Tuning an antibody against a bacterial DUF4911 protein

The target was a bacterial DUF4911 domain-containing protein: METLKILYRIPSQYIAYLKTTIESYDGMAVVTTVDPQAALVELKVSPGCETLIHELLDHLTIYENIPLTRIVRPGPNQP

The starting binder was an antibody Fv: VH: EVQLQQSGTVLARPGASVKMSCEASGYTSTRNFIHWVKQRPGQGLEWIGAIHPESGVTSYIQKFKGKAKLTAVTSTTSVYMELSSLTNEDSAVYYCTLAEGLPLILYWGQGTLVTVSA VL: EIVLTQSPVTLSVTPGDSVSLSCRASRDIRIVLHWFQQTSHESPRLLIKYATTLVSGIPSRFSGSGSGTDFTLSINSVETEDFGMYFCQQNFGPHLTFGGGTKLEIK

This is the structural model for those sequences.
């Protein structure tokens, strides 16, 4: 099972917070800034953590009002 | 009814390690985080960290990295916390708690009293 | 780290009084603040979730208000079983934190 890669757009002011929040969970996912000018980040999600990452992102959007937009690219391996 | 049953009181010497347990019943799902909270006598509550038993994912506040280690048995609802290199500052009641999803603590265990004395 | 500051540290009242307990966050945490009660020698219990939502089974004399940085727990007509410690807790940041607590005691 390969690592799931998910691309998001997030306002640049929240990138450090998103990275810190996700990476505070050991072994769940890694956040990489793809294009800081375009406010794009990539999440490399560990196998078996897909549901957990979605629950965390839902909490951020619903209760913390952090605007996250999932971006679909040609060629990413997505479930 | 959800219940969290914690292991009994521990008397320990400085420098030792202690491992305590927490077992959930009533809801046997391993999808919920178990959080651990410290309370010194007459003091407030201090979050230590959390474990997601099904995935083994953990999170710790920086103060407790290296002090506390959370583990789970993947086929059960049992989780463990090990405290190492005990000092008098580690004397406290330690609660395990069950969350709804990631963020909301709903249920508390009865607490495990740890006393560290020279 | 998000710091929660509770005030007052101690509140002395007579049963039947109405009281308000304050929790102030060091930054905007939206509504991601919860209130717990801890009576003597027992585990804490959840009273209010997400600033204002009363948990099922908690008496209606308890209520919560506020958002952002300033939050209040109110108890209308304090009863003898209400004396004890009250803690606020946030889950907005990457790690959970608790306030230092307010002791509600009989005058």
């Amino acid at each position: 099972m390969e690592t799931l890669k998910i691309l998001y757009r997030i306002p640049s002011q929240y990138i450090a917070y998103l990275k810190t929040t996700i990476e505070s969970y050991d072994g769940m996912a890694v956040v990489t800034t793809v294009d800081p000018q375009a406010a794009l980040v990539e999440l490399k999600v560990s196998p078996g953590c897909e549901t957990l990452i979605h629950e965390l992102l839902d909490h951020l959007t619903i209760y913390e009002n952090i605007p996250l937009t999932r971006i679909v690219r040609p060629g990413p391996n997505q479930p | 009814e959800v219940q969290l049953q914690q292991s009994g009181t521990v008397l320990a010497r400085p420098g030792a390690s202690v491992k305590m347990s927490c077992e959930a019943s009533g809801y046997t799902s391993t999808r919920n985080f178990i959080h651990w909270v410290k309370q010194r006598p007459g003091q407030g509550l201090e979050w230590i960290g959390a474990i997601h038993p099904e995935s083994g994912v953990t999170s710790y506040i920086q103060k407790f990295k290296g002090k506390a280690k959370l583990t789970a048995v993947t086929s059960t609802t049992s989780v463990y916390m090990e405290l190492s290199s005990l000092t008098n500052e580690d004397s406290a009641v330690y609660y395990c708690t069950l969350a709804e999803g990631l963020p909301l603590i709903l249920y508390w265990g009865q607490g495990t009293l740890v006393t560290v004395s020279a | 780290e998000i710091v929660l500051t509770q005030s007052p540290v101690t509140l002395s009242v007579t049963p039947g009084d109405s009281v308000s307990l304050s929790c102030r966050a060091s930054r905007d945490i939206r509504i991601v603040l919860h209130w717990f009660q801890q009576t003597s020698h027992e585990s804490p219990r959840l009273l209010i979730k997400y600033a204002t939502t009363l948990v099922s089974g908690i008496p209606s004399r308890f209520s919560g208000s506020g958002s952002g940085t300033d939050f209040t727990l109110s108890i209308n007509s304090v009863e003898t079983e209400d004396f004890g410690m009250y803690f606020c807790q946030q889950n907005f940041g990457p790690h959970l934190t608790f306030g230092g607590g307010t002791k509600l005691e009989i005058k």

The site was largely helical. The heavy chain faced a hydrophobic patch formed by the target's Y25, M28, L52 and L56, while the light chain met Y17, T21, Y63 and E64. Both reached H59.

Antibody residues are labelled heavy or light, and all others belong to the target. Numbering is sequential along each chain. None of these antibodies was made or tested, so every structure and binding outcome is a prediction.

Variant 1. Heavy S55G, heavy G101S and light F92L together were predicted to bind worse than the starting design. Light F92 had rested against E64 and hydrogen-bonded to Y17 through its backbone, while the two heavy residues only grazed the target. No reliable binding pose emerged, leaving the cause unclear.

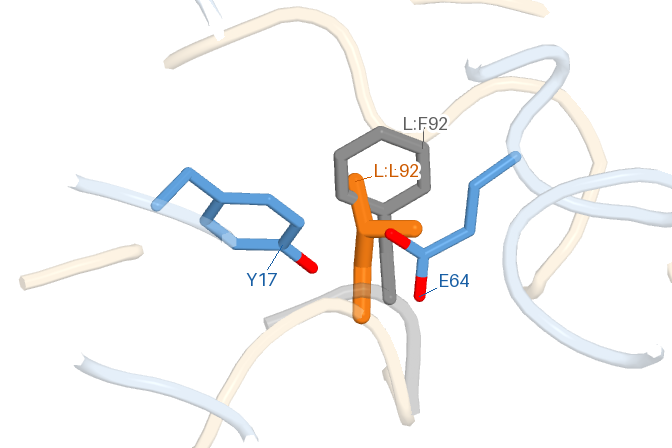
Light F92L near Y17 and E64, overlaid on the earlier pose, with the old side chain gray, the new one orange and target residues blue. Only one of the repeated predictions is pictured each time, with dashes for its possible hydrogen bonds; the discussion ignores those that don't recur across predictions.

Variant 2. Light V32E underperformed the starting design in silico. The valine had lain against Y63, and the variant could not be placed with confidence. A charged carboxylate was probably a poor replacement for a nonpolar contact with that ring.

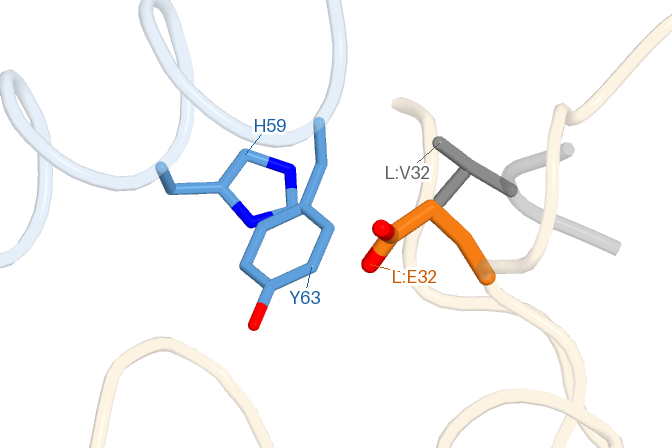
Light V32E beside H59 and Y63.

Variant 3. Light F92M was expected to enhance affinity and became the current lead. Methionine kept the E64 contact, the backbone hydrogen bond to Y17 shifted to light G93, and light P94 reached S24. A flexible side chain may have let CDR-L3 settle more comfortably.

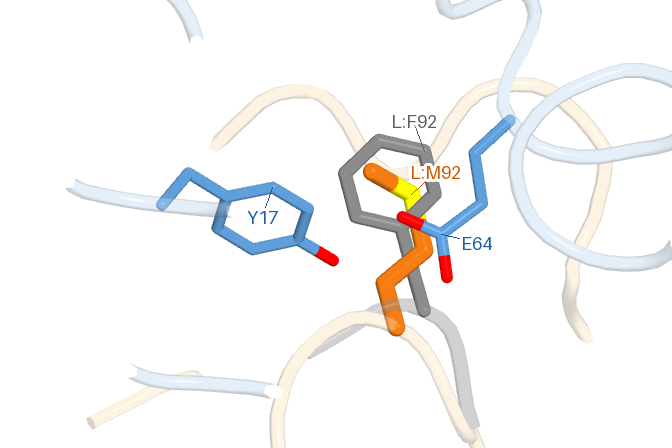
Light F92M with Y17 and E64.

Variant 4. Combining light I31N, light N91D and light M92V reduced predicted affinity. The first two positions had been marginal contacts, whereas the methionine had leaned on E64. An aspartate near that glutamate might be repelled, but there was no dependable pose to support the idea.

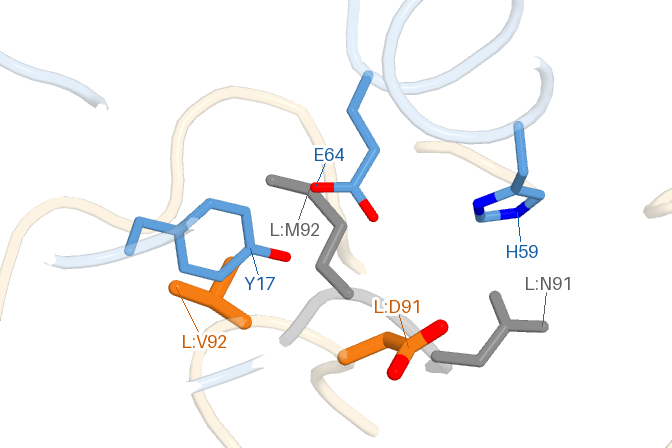
Light N91D and light M92V near Y17, H59 and E64.

Variant 5. Heavy S59K, light Y50H and light L96F outperformed the current lead in silico, and all were carried forward. Like the serine, heavy K59 hydrogen-bonded to S24 and touched Y25, but its longer side chain also lay along S24. Light H50 retained the Y63 contact, light F96 newly brushed Y25, and light P94 traded S24 for T20. Extra packing may have helped, though no single substitution could be credited.

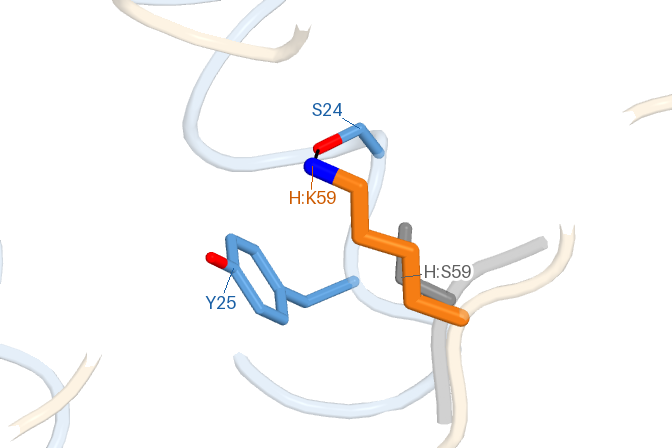
Heavy S59K beside S24 and Y25.

Variant 6. The trio of heavy R31V, heavy L102M and light V32K was predicted to bind far worse. Heavy R31 had been peripheral, but heavy L102 had nestled among Y25, L52 and L56, with a backbone hydrogen bond to E55, and light V32 had met H59 and Y63. Disturbing those two hydrophobic contacts was a plausible cause, although no trustworthy pose was found.

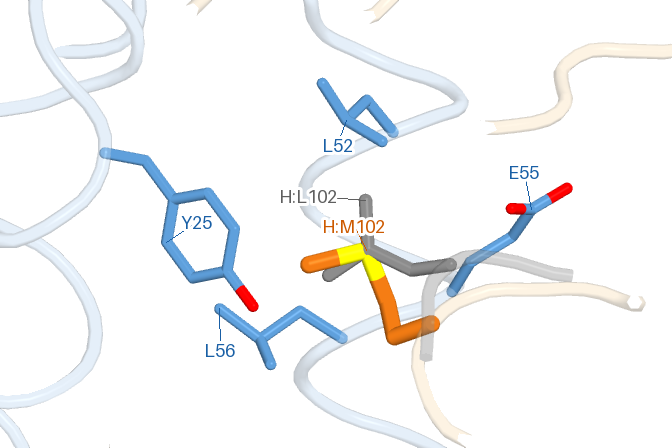
Heavy L102M among Y25, L52, E55 and L56.

Variant 7. On its own, heavy G101S improved predicted binding and was kept. Glycine and serine both only skimmed E55, so the contacts did not explain the gain; serine may have stiffened CDR-H3. The same substitution had appeared in variant 1, showing how a losing combination can conceal a potentially useful change.

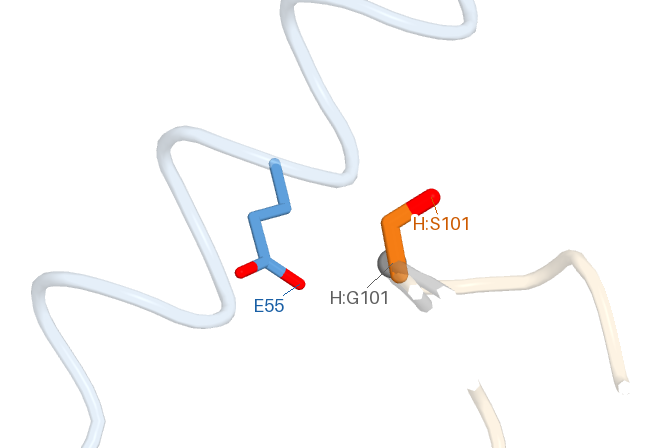
Heavy G101S near E55.

Variant 8. Heavy V57G, light M92V and light G93I were expected to reduce affinity sharply. Heavy V57 had covered Y25 and M28, light M92 had touched E64, and the light G93 backbone had hydrogen-bonded to Y17 and E64. With no credible pose, lost hydrophobic packing and a crowded CDR-L3 remained only possible explanations.

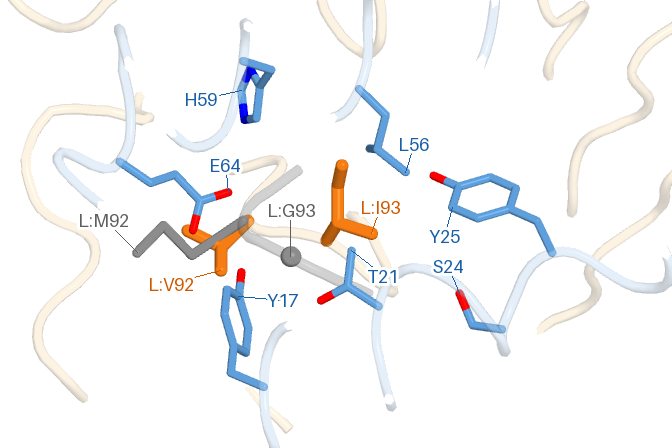
Light G93I and light M92V amid target residues including Y17, T21 and E64.

Variant 9. Heavy P103L was predicted to bind better and joined the current lead. Both residues sat against H59, so the gain involved no new partner. Leucine may have fitted the histidine ring more closely, or removing proline may have relaxed the CDR-H3 backbone.

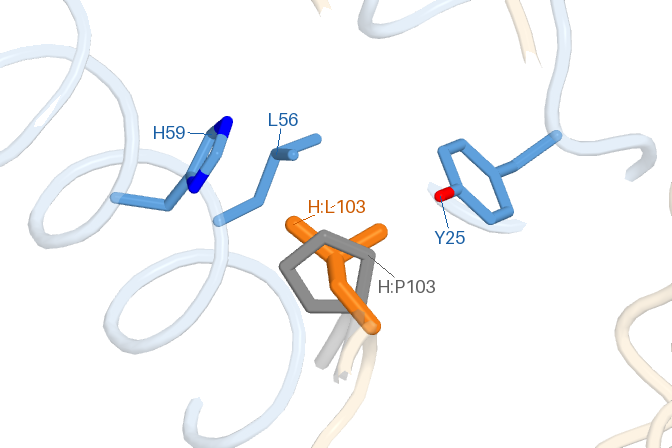
Heavy P103L with Y25, L56 and H59.

Variant 10. Together, heavy F33I, heavy S55V and light G93T underperformed badly in silico. Heavy I33 held L52 but lost Y25, and heavy V55 reached G48. Light T93 added hydrogen bonds to Y17 and E64 and took over the T21 contact from light P94. These additions apparently could not offset the missing aromatic ring, strain in CDR-L3, or both.

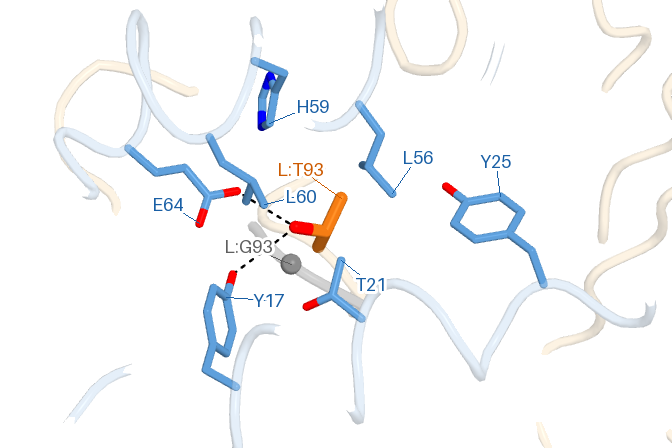
Light G93T amid target residues including Y17, T21 and E64.

Variant 11. Light V32A caused a large drop in predicted affinity. Valine had touched both H59 and Y63, whereas alanine made no lasting contact. Light R30 also lost its hydrogen bond to the E64 backbone, and heavy L102 exchanged Y25 for E55. Alanine seemed too small to support this part of the interface.

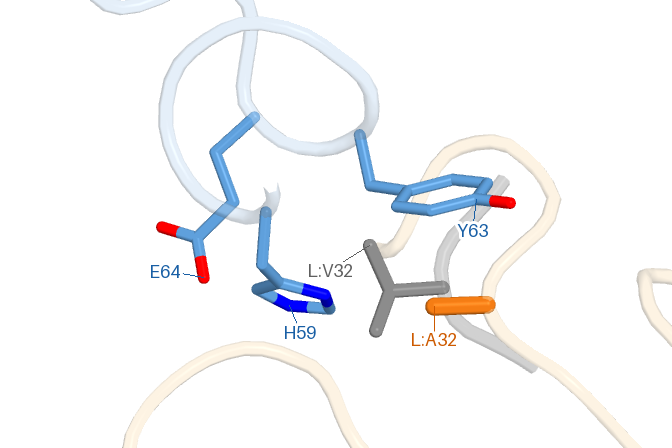
Light V32A beside H59, Y63 and E64.

Variant 12. With heavy R31S, heavy K59E and light N91S, the antibody was predicted to bind much worse. The contacts explained little: heavy S31 gained a hydrogen bond to E55, and the other two positions kept their partners. Elsewhere, heavy L102 lost L52 and light P94 shifted away from T20. Reversing a charge near the acidic D26 may have contributed, but that change was not isolated.

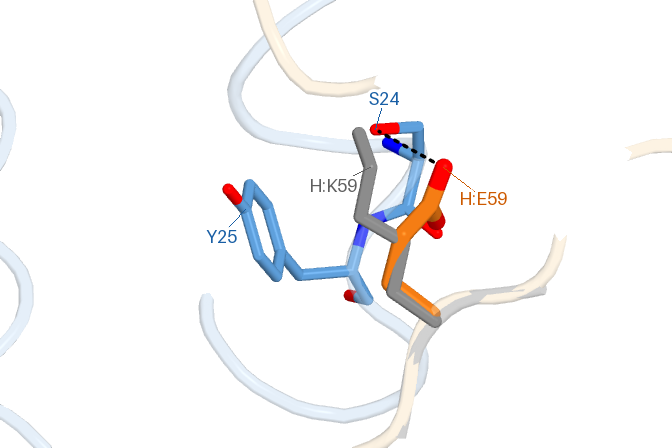
Heavy K59E with S24 and Y25.

Variant 13. Light V32M fell far behind the current lead in silico. Methionine kept Y63 but lost H59, while light I31 left Y63 and light R30 lost its hydrogen bond to E64. Heavy L102 again parted from Y25. Taken with alanine and glutamate, this suggested that the position needed valine's compact, branched shape as well as its hydrophobicity.

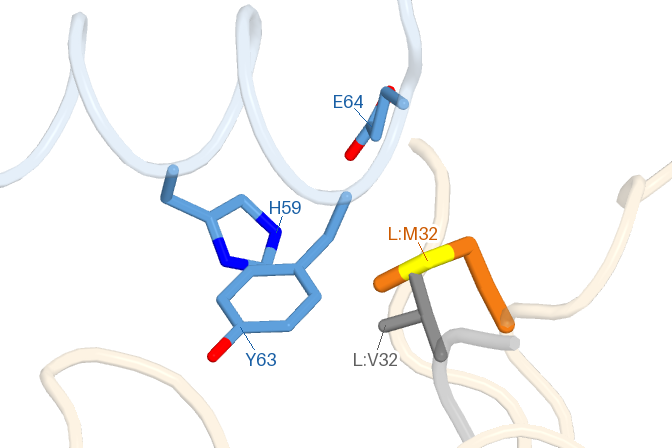
Light V32M near H59, Y63 and E64.

Variant 14. Light G93S was expected to reduce affinity. The backbone hydrogen bonds to Y17 and E64 survived, but serine replaced light P94 against T21, as threonine had. Even a small side chain seemed to disturb this turn.

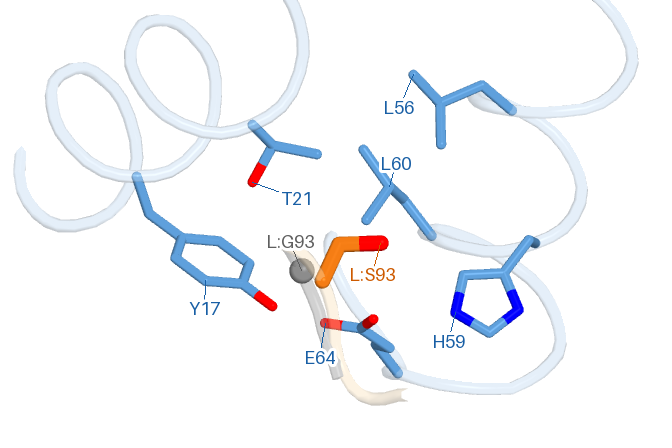
Light G93S with nearby target residues including Y17, T21 and E64.

Variant 15. Predicted binding was far worse with heavy H52W. Tryptophan preserved the histidine's L52 contact and added T51, but heavy L102 lost Y25 and light P94 lost T20. The larger ring may have nudged the antibody out of its best alignment.

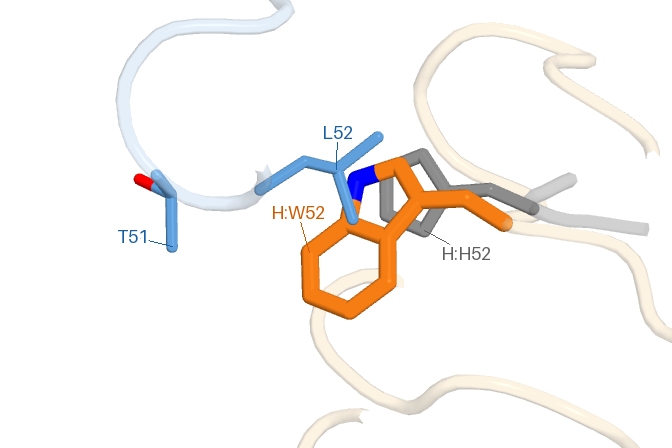
Heavy H52W beside T51 and L52.

Variant 16. Heavy R31K left predicted affinity essentially unchanged and was not adopted. Arginine had only grazed T51, and lysine found no stable partner, although light R30 gained a contact with Y63. The result suited a charge-preserving swap at the rim of the site.

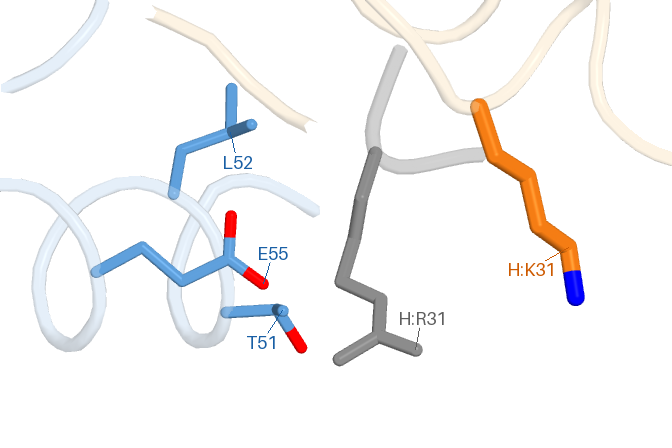
Heavy R31K near T51, L52 and E55.

Variant 17. Heavy F33Q underperformed in silico. Phenylalanine had bridged Y25 and L52, whereas glutamine merely brushed Y25, and heavy L102 lost both of those residues too. Despite new contacts elsewhere, a polar amide appeared to be a poor cover for this hydrophobic patch.

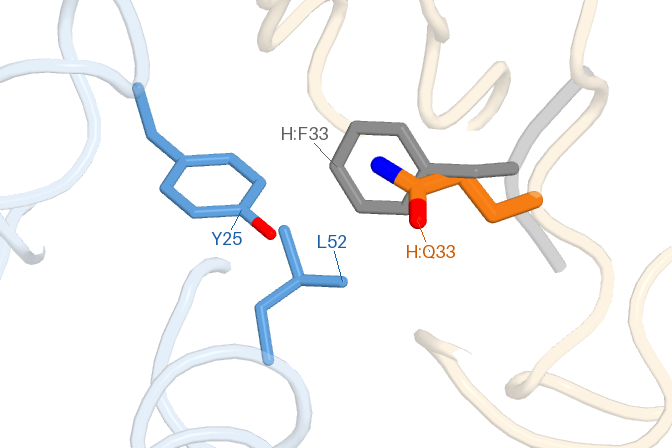
Heavy F33Q with Y25 and L52.

Variant 18. Light M92L was predicted to bind worse. Both side chains rested on E64, so the contacts offered no explanation. Slender, unbranched methionine may have adapted to this surface better than either leucine or the original phenylalanine.

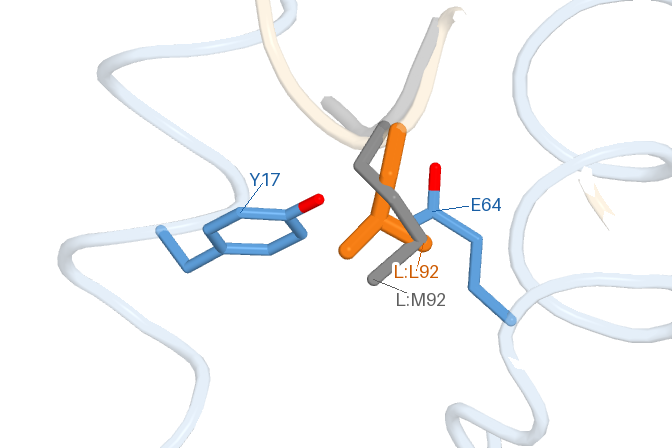
Light M92L beside Y17 and E64.

The best design overall was variant 9, which was predicted to bind far better than the start and had a confidently modelled interface. It carried heavy S59K, heavy G101S, heavy P103L, light Y50H, light F92M and light L96F.

Its sequence was: VH: EVQLQQSGTVLARPGASVKMSCEASGYTSTRNFIHWVKQRPGQGLEWIGAIHPESGVTKYIQKFKGKAKLTAVTSTTSVYMELSSLTNEDSAVYYCTLAESLLLILYWGQGTLVTVSA VL: EIVLTQSPVTLSVTPGDSVSLSCRASRDIRIVLHWFQQTSHESPRLLIKHATTLVSGIPSRFSGSGSGTDFTLSINSVETEDFGMYFCQQNMGPHFTFGGGTKLEIK

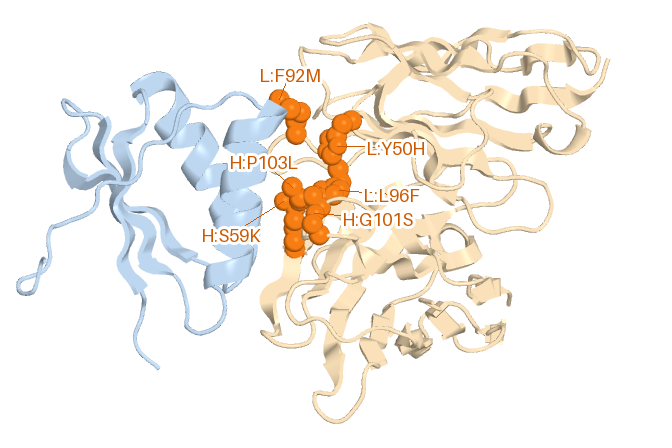
The final complex, with the target pale blue, the binder pale orange and side chains that differ from the start as orange spheres.

For this target, the predictions favored hydrophobic cover over Y25, M28, L52 and L56, supplied by aromatic heavy F33 and aliphatic heavy V57 and heavy L102. Around that patch, they preferred histidine to tryptophan at heavy 52 and leucine to proline at heavy 103, against H59. Heavy T58 paired its backbone with that of D26, and heavy K59 hydrogen-bonded to S24, though the lysine was only judged alongside other substitutions. Serine was favored over glycine at heavy 101 despite making little contact.

On the light chain, the predictions favored a close fit: valine at light 32 against H59 and Y63, flexible methionine at light 92 against E64, and glycine at light 93, whose backbone bonded to Y17 and E64 while light P94 met T20 and T21. Light R30, light I31 and light H50 completed the contacts with Y63 and E64. The changes to avoid were resizing or charging light V32, adding a side chain at light G93, and removing the ring of heavy F33. Added contacts often came with worse predicted binding when established ones were lost.